The target was a Barstar (barnase inhibitor) domain-containing protein from Betaproteobacteria.

Target sequence: MRTESPMKNAIHSFKTESTLTLDLKGVRSKKALMEALGTSLKLPKHYGQNWDAFADCVMDADWAKAAGYTVLVLDSAAAQKRFGEDWDTLTDILEEACDWWGERDKAFHVVMA

Starting antibody Fv: VH: QVQLQESGPGLVKPSETLSLTCTVSGFIVKLDKWHWVRQAPGKGLEWLGVISGKGVTTYNTPFTSRLTISVDTSKNQFSLKLSSVTAADTAVYYCARYDFMAFDHWGQGTLVTVSS VL: EIVLTQSPDFQSVTPKEKVTITCRASQSVRFGLHWYQQKPDQSPKLLIKHISSLVSGIPSRFSGSGSGTDFTLTINSLEAEDAATYYCQQTKSLPFTFGQGTKLEIK

Every structure and effect described here came from a computer model, so take them as plausible predictions that no experiment has checked.

## Mutant 1: H:F100Y

We begin in CDR-H3, where H:F100Y added a hydroxyl to a phenylalanine. (H: and L: mark the antibody's heavy and light chains, each numbered sequentially.) The starting design had no reliable placement on the target, so we cannot say what H:F100 touched. The mutant was predicted to bind worse. It had no settled position either, leaving no contacts to explain the drop.

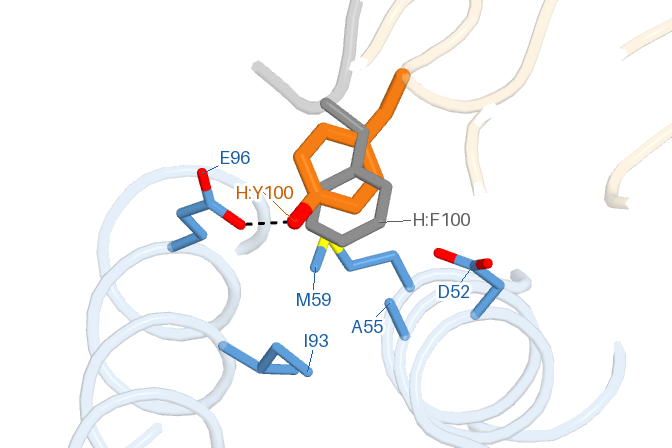
H:F100Y near target D52, A55, M59, I93 and E96, with the old side chain gray, the new one orange and target residues blue. Dashes in these pictures mark polar contacts in a single prediction; the text counts only contacts that most of the models share.

## Mutant 2: H:K54R

Back on the starting design, H:K54R exchanged a CDR-H2 lysine, whose partners were unknown, for arginine. Binding was predicted to be weaker. The positive charge survived this replacement, but the complex remained too uncertain to suggest a cause.

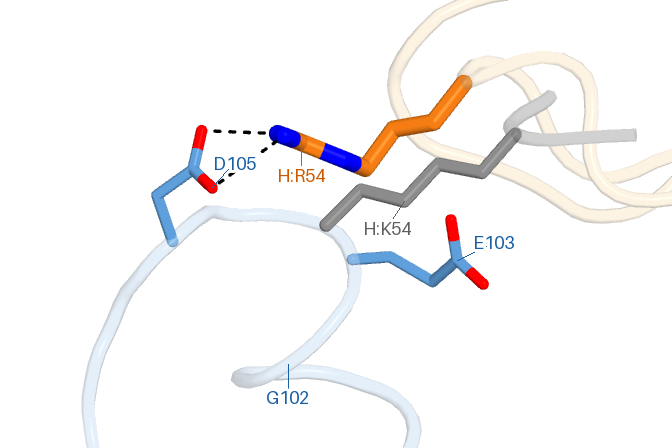
H:K54R beside target G102, E103 and D105.

## Mutant 3: H:K54Y

What about an aromatic ring in place of that same unplaced lysine? H:K54Y was also predicted to bind more weakly than the start. Again no dependable interface emerged, so we cannot tell whether the lost charge or the added bulk mattered.

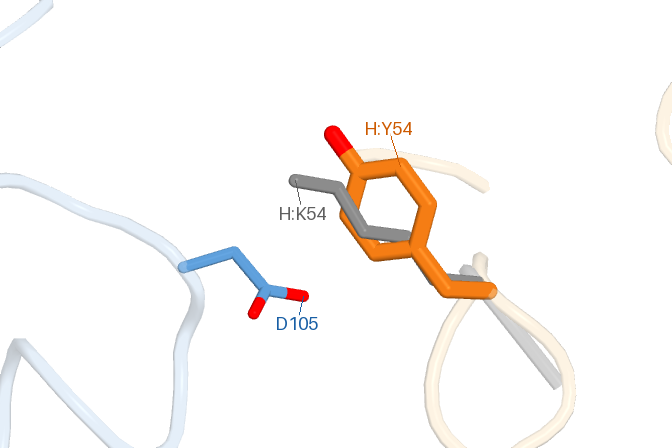
H:K54Y near target D105, with the old binder laid onto the new pose.

## Mutant 4: H:K54G

H:K54G took the lysine side chain away altogether. This mutant was predicted to bind worse, and its position on the target was still unresolved. Lysine had now outranked arginine, tyrosine and glycine without a visible structural reason, and the start remained the best design so far.

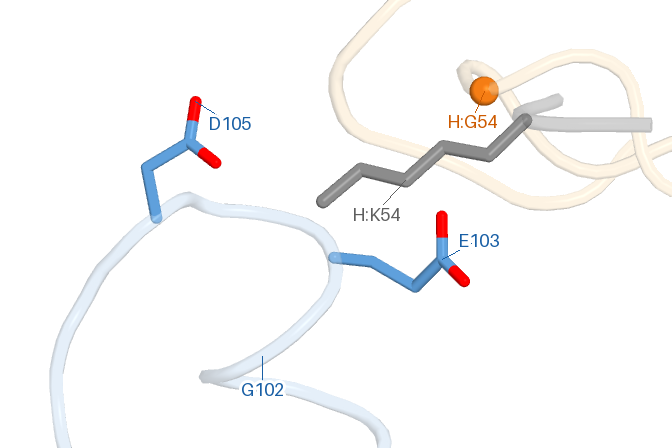
H:K54G with target G102, E103 and D105.

## Mutant 5: H:F100V

We return to CDR-H3, where H:F100V replaced the phenylalanine, still without known contacts, with a small, branched valine. The mutant was predicted to bind far more tightly and became the best design so far.

The antibody now had a well-defined position, with H:V100 resting against A55 in a target helix and M59 in a target loop. Both are nonpolar, which suits valine. Since phenylalanine and tyrosine each fared worse, a reasonable inference is that this patch had room for a compact side chain but little for a ring.

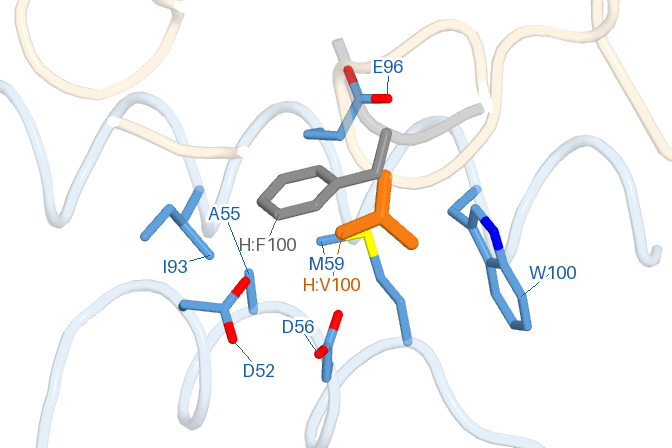
H:F100V among target residues including A55, M59, I93 and E96.

## Mutant 6: H:K33G

With the valine carried forward, H:K33G removed a CDR-H1 lysine that formed a salt bridge with target D99. The result was predicted to bind far worse, and the model could no longer place the antibody with confidence. That charge pair may have been an anchor, although glycine could also have loosened the loop. The lysine stayed.

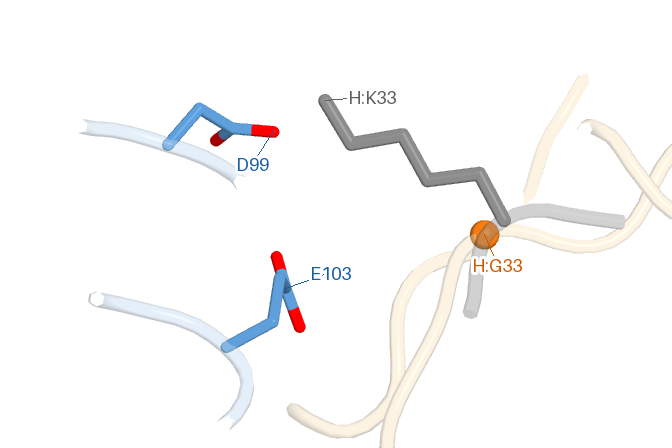
H:K33G near target D99 and E103, with the mutant laid onto the earlier design's pose.

## Mutant 7: H:D99Q

The antibody had a D99 of its own, in CDR-H3, hydrogen-bonded to target W100. H:D99Q made it a longer, neutral glutamine. This mutant was predicted to bind about as well as the best design so far and was not adopted. Glutamine kept the hydrogen bond to target W100, suggesting that the contact called for a polar partner but did not depend on a negative charge.

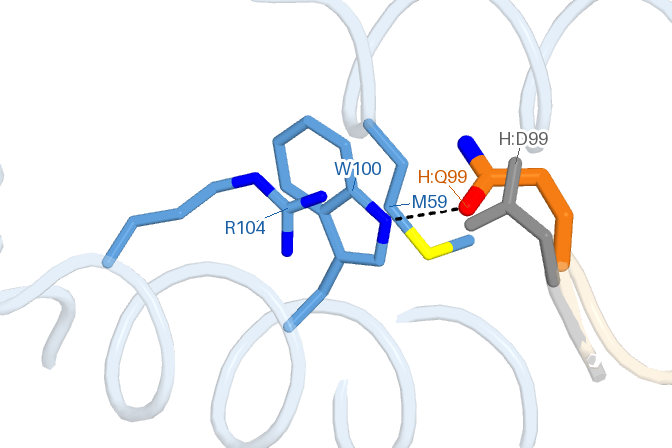
H:D99Q with target M59, W100 and R104.

## Mutant 8: L:S53W

Now to the light chain. In CDR-L2, L:S53 lay against target D52 and hydrogen-bonded to it, and L:S53W put a tryptophan there. Predicted binding was far weaker, so the replacement was dropped. No trustworthy arrangement of the complex remained. Most likely the large ring could neither fit where serine had been nor reproduce its hydrogen bond.

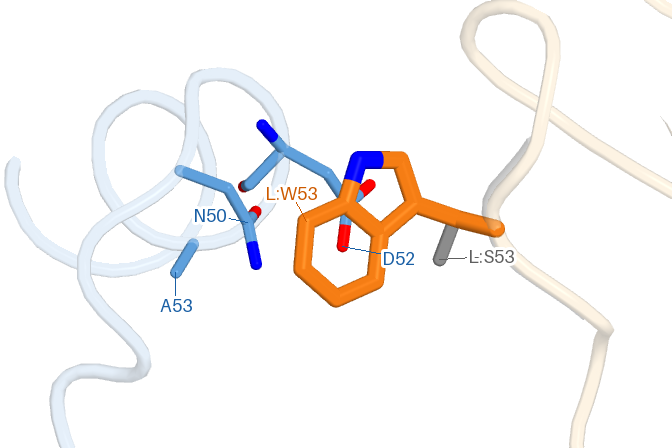
L:S53W beside target N50, D52 and A53, with the mutant overlaid on the earlier design's pose.

## Mutant 9: L:S53T

L:S53T changed the same serine, keeping a hydroxyl like the one that bonded to target D52 and adding a methyl group. The mutant was predicted to bind worse. Threonine still touched target D52, but the hydrogen bond was gone, and elsewhere L:R30 lost contact with target E85. Perhaps the branch turned the hydroxyl away. Both larger residues thus pointed to a close fit around serine, which was retained.

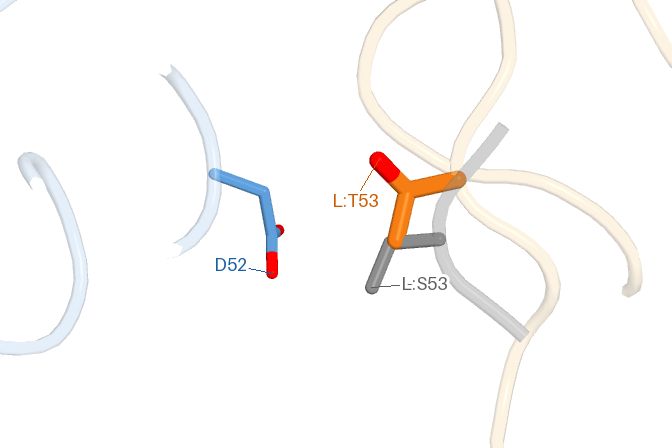
L:S53T next to target D52.

## Mutant 10: H:K54R and H:M101L

Here two replacements came together. H:K54R changed the lysine that, in the best design so far, leaned on target E103 and formed a salt bridge with target D105. H:M101L changed a CDR-H3 methionine lying against target E96. The pair was predicted to bind far more weakly and was discarded.

Without a reliable pose, there were no new contacts to read. The arginine had already fared poorly in the starting design, but leucine was never tried alone, so we cannot divide the blame.

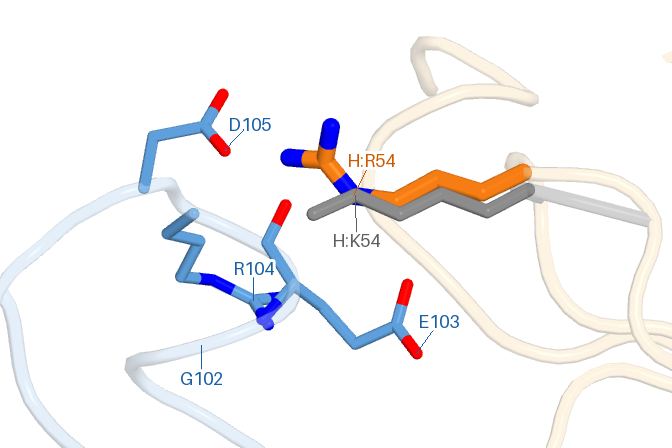
H:K54R near target G102, E103, R104 and D105, with the mutant laid onto the earlier design's pose.

## Mutant 11: L:F31I

In CDR-L1, L:F31 spread its ring across target W51, D52, A55, T89 and I93, all in helices. L:F31I substituted isoleucine. This mutant was predicted to bind better, and it took over as the best design so far.

Isoleucine stayed against target W51, T89 and I93 while giving up target D52 and A55. Notice that touching more of the target had been no advantage. The branched side chain may have fitted the largely nonpolar patch more neatly, or it may have stopped crowding the charged target D52.

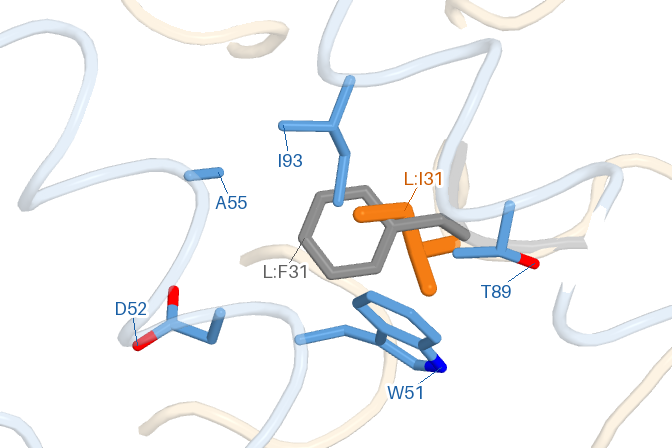
L:F31I among target W51, D52, A55, T89 and I93.

## Mutant 12: L:R30Y

Next door, L:R30 ran along target E85, D88 and D92, forming a salt bridge with the last. With L:R30Y, the antibody was predicted to bind far worse, and the arginine was kept.

Tyrosine still met target E85 and D88 and hydrogen-bonded to the latter, while L:K92 picked up a salt bridge to target D92. However, L:S28 lost its hydrogen bond to target E85, and L:I31 parted from target T89. This acidic stretch seemed to favor a long, positive side chain, and the substitute contacts apparently did not make up for the disturbance along CDR-L1.

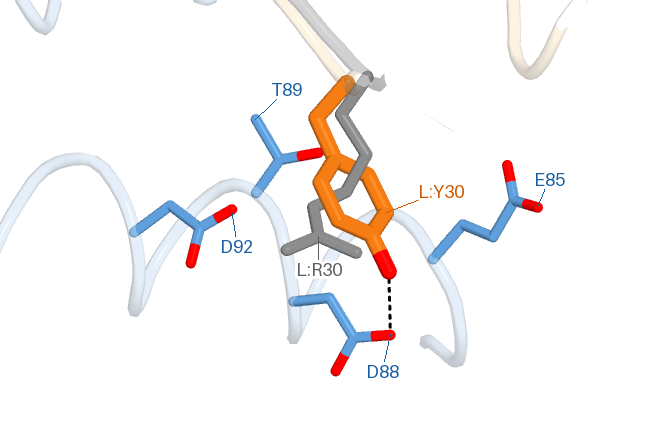
L:R30Y facing target E85, D88, T89 and D92.

## Mutant 13: H:G53R and L:S28R

This mutant added an arginine to each chain. H:G53R replaced a CDR-H2 glycine that only grazed target E103, and L:S28R replaced the CDR-L1 serine bonded to target E85. Together they were predicted to bind much more weakly, and neither was carried forward.

The antibody's placement became uncertain. Although both sites lay near acidic target residues, complementary charge was evidently not enough. Either arginine might have been too bulky, but the pairing hid their separate effects.

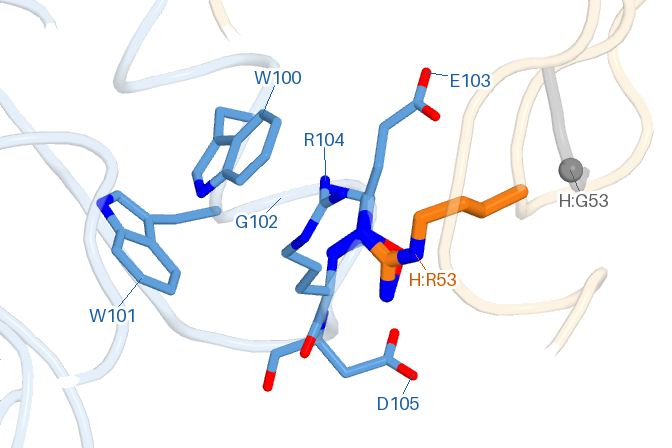
H:G53R alongside target residues W100 through D105.

## Mutant 14: H:L31Y and H:D32Y

These neighbors in CDR-H1 both faced target R104. H:L31 rested on it and made a backbone hydrogen bond, while H:D32 formed a salt bridge with it. With H:L31Y and H:D32Y, the mutant was predicted to bind more tightly, making it the best design so far.

H:Y31 preserved both the packing and the backbone bond, whereas H:Y32 only brushed target R104. The salt bridge was gone, as was the contact of H:K54 with target E103, but so was a close approach between the positive H:R97 and target R104. Relief of that repulsion may have helped, as may a ring lying against the arginine. Neither tyrosine can take the credit alone.

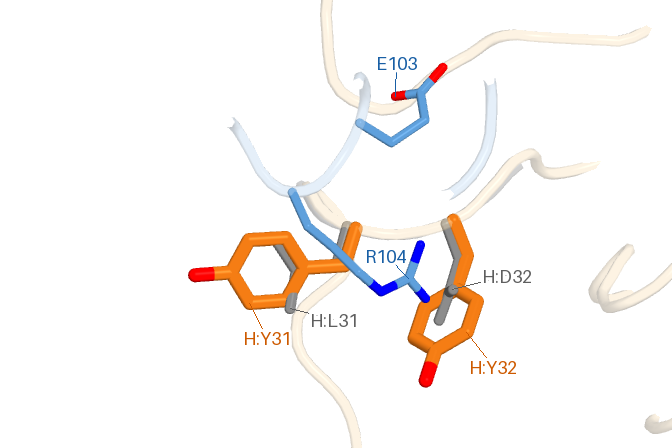
H:L31Y and H:D32Y with target E103 and R104.

## Mutant 15: H:K33H

With both tyrosines in place, H:K33H revisited the lysine paired with target D99. Binding was predicted to be far worse. Histidine hydrogen-bonded to target E103 instead, and H:K54 lost its salt bridge to target D105. Histidine is shorter than lysine and mostly neutral. Taken with the glycine result, this suggested that the site needed both reach and positive charge, and lysine stayed.

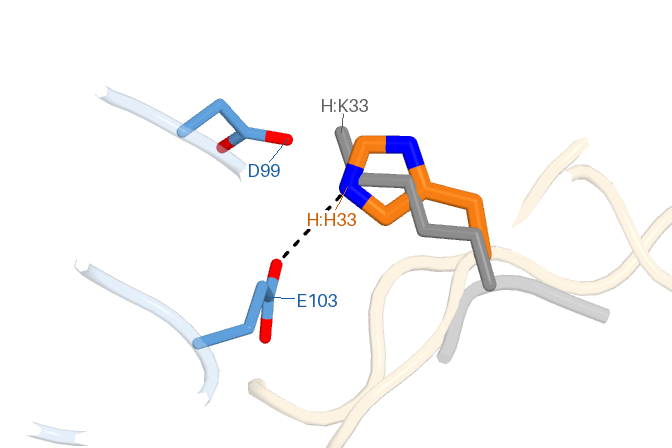
H:K33H near target D99 and E103.

## Mutant 16: H:M101R

Recall that H:M101 lay against target E96. H:M101R offered that glutamate a positive partner. The mutant was predicted to bind far more weakly and was set aside.

Arginine did form the salt bridge, along with packing and a backbone hydrogen bond to target E96. But H:Y98 no longer packed against that glutamate, and L:S28 lost its bond to target E85. Accommodating a large, charged group may have cost the surrounding interface more than the new pair returned.

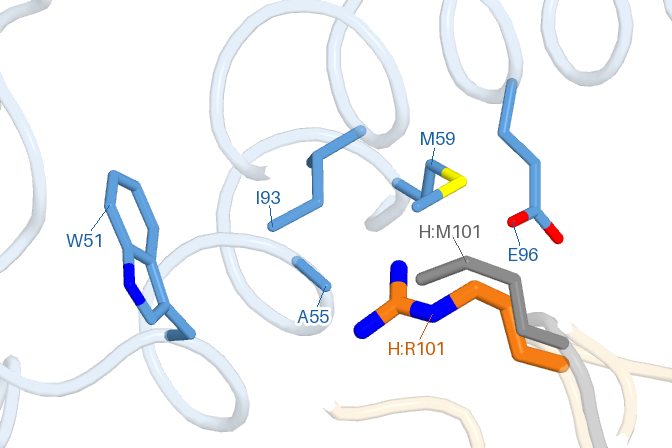
H:M101R among target W51, A55, M59, I93 and E96.

## Mutant 17: H:Y32K and L:K49G

H:Y32K put a lysine where tyrosine skimmed target R104, and L:K49G removed a framework lysine that formed salt bridges with target D52 and D56. This combination was predicted to bind far worse and was not kept. The model found no convincing placement for it. Losing the salt bridges could explain that, as could a new positive charge beside target R104, but neither replacement was tested separately.

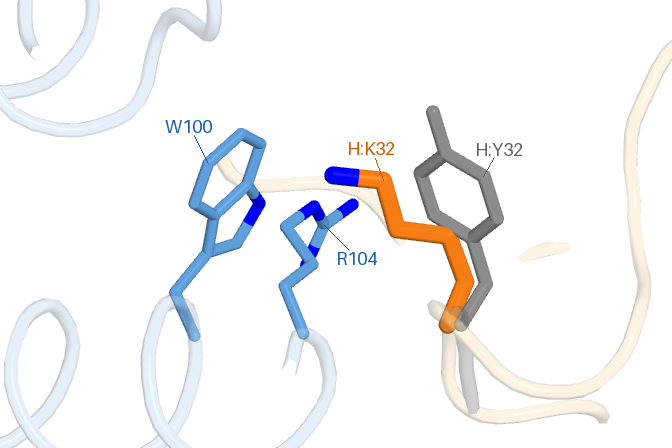
H:Y32K near target W100 and R104, with the mutant overlaid on the earlier design's pose.

## Mutant 18: H:D99V

H:D99V exchanged the aspartate that hydrogen-bonded to target W100 for a nonpolar valine. The mutant was predicted to bind worse, so aspartate remained. Valine sat against target W100 without the hydrogen bond, while H:Y32 gained contact with that tryptophan and H:K54 with target E103. Since glutamine had kept the bond and held its ground, the polar interaction was probably worth more than the added packing.

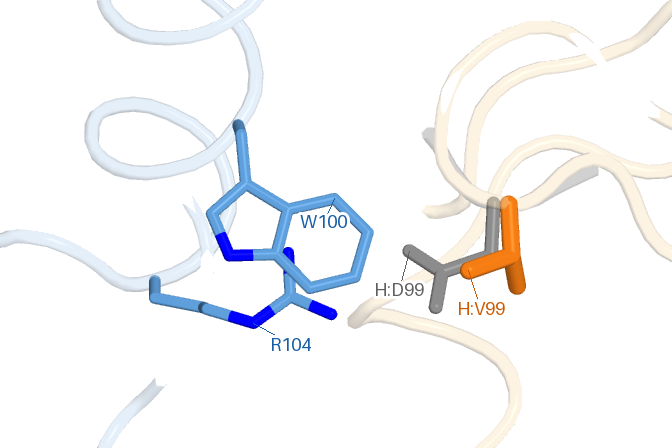
H:D99V beside target W100 and R104.

## What this target wanted

The best design overall was mutant 14, carrying H:L31Y, H:D32Y, H:F100V and L:F31I. It was predicted to bind far more tightly than the start, with a confidently modelled interface.

Its sequence: VH: QVQLQESGPGLVKPSETLSLTCTVSGFIVKYYKWHWVRQAPGKGLEWLGVISGKGVTTYNTPFTSRLTISVDTSKNQFSLKLSSVTAADTAVYYCARYDVMAFDHWGQGTLVTVSS VL: EIVLTQSPDFQSVTPKEKVTITCRASQSVRIGLHWYQQKPDQSPKLLIKHISSLVSGIPSRFSGSGSGTDFTLTINSLEAEDAATYYCQQTKSLPFTFGQGTKLEIK

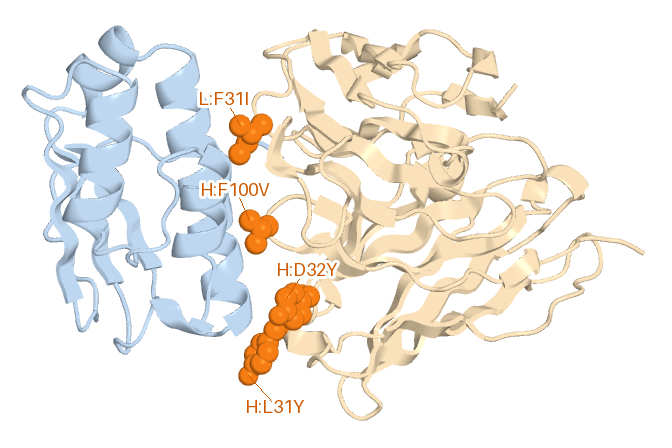
The whole final complex, with the target pale blue, the binder pale orange and the side chains that differ from the start as orange spheres.

So what should you take away? First, the predictions favored compact, branched hydrophobic residues over aromatic rings at the nonpolar patches: H:V100 against target A55 and M59, and L:I31 against target W51, T89 and I93.

Second, they favored long, positive side chains at particular acidic sites. The clearest cases were H:K33 with target D99 and L:R30 with target D92. The final model also paired L:K49 with target D52 and D56, and H:K30 and H:K54 with target D105.

Third, they favored well-fitted hydrogen bonds: a small L:S53 beside L:H50 at target D52, and aspartate or glutamine at H:99 for target W100. The best design also kept L:S28 at target E85 and H:Y98 and H:M101 at target E96, and it gained from the tyrosine pair H:Y31 and H:Y32 near target R104.

The predictions argued against enlarging L:S53, removing the positive charge at H:33 or L:30, and adding arginine merely because an acidic residue was close. On this target, a positive charge seemed to help only where it fitted without disturbing its neighbors.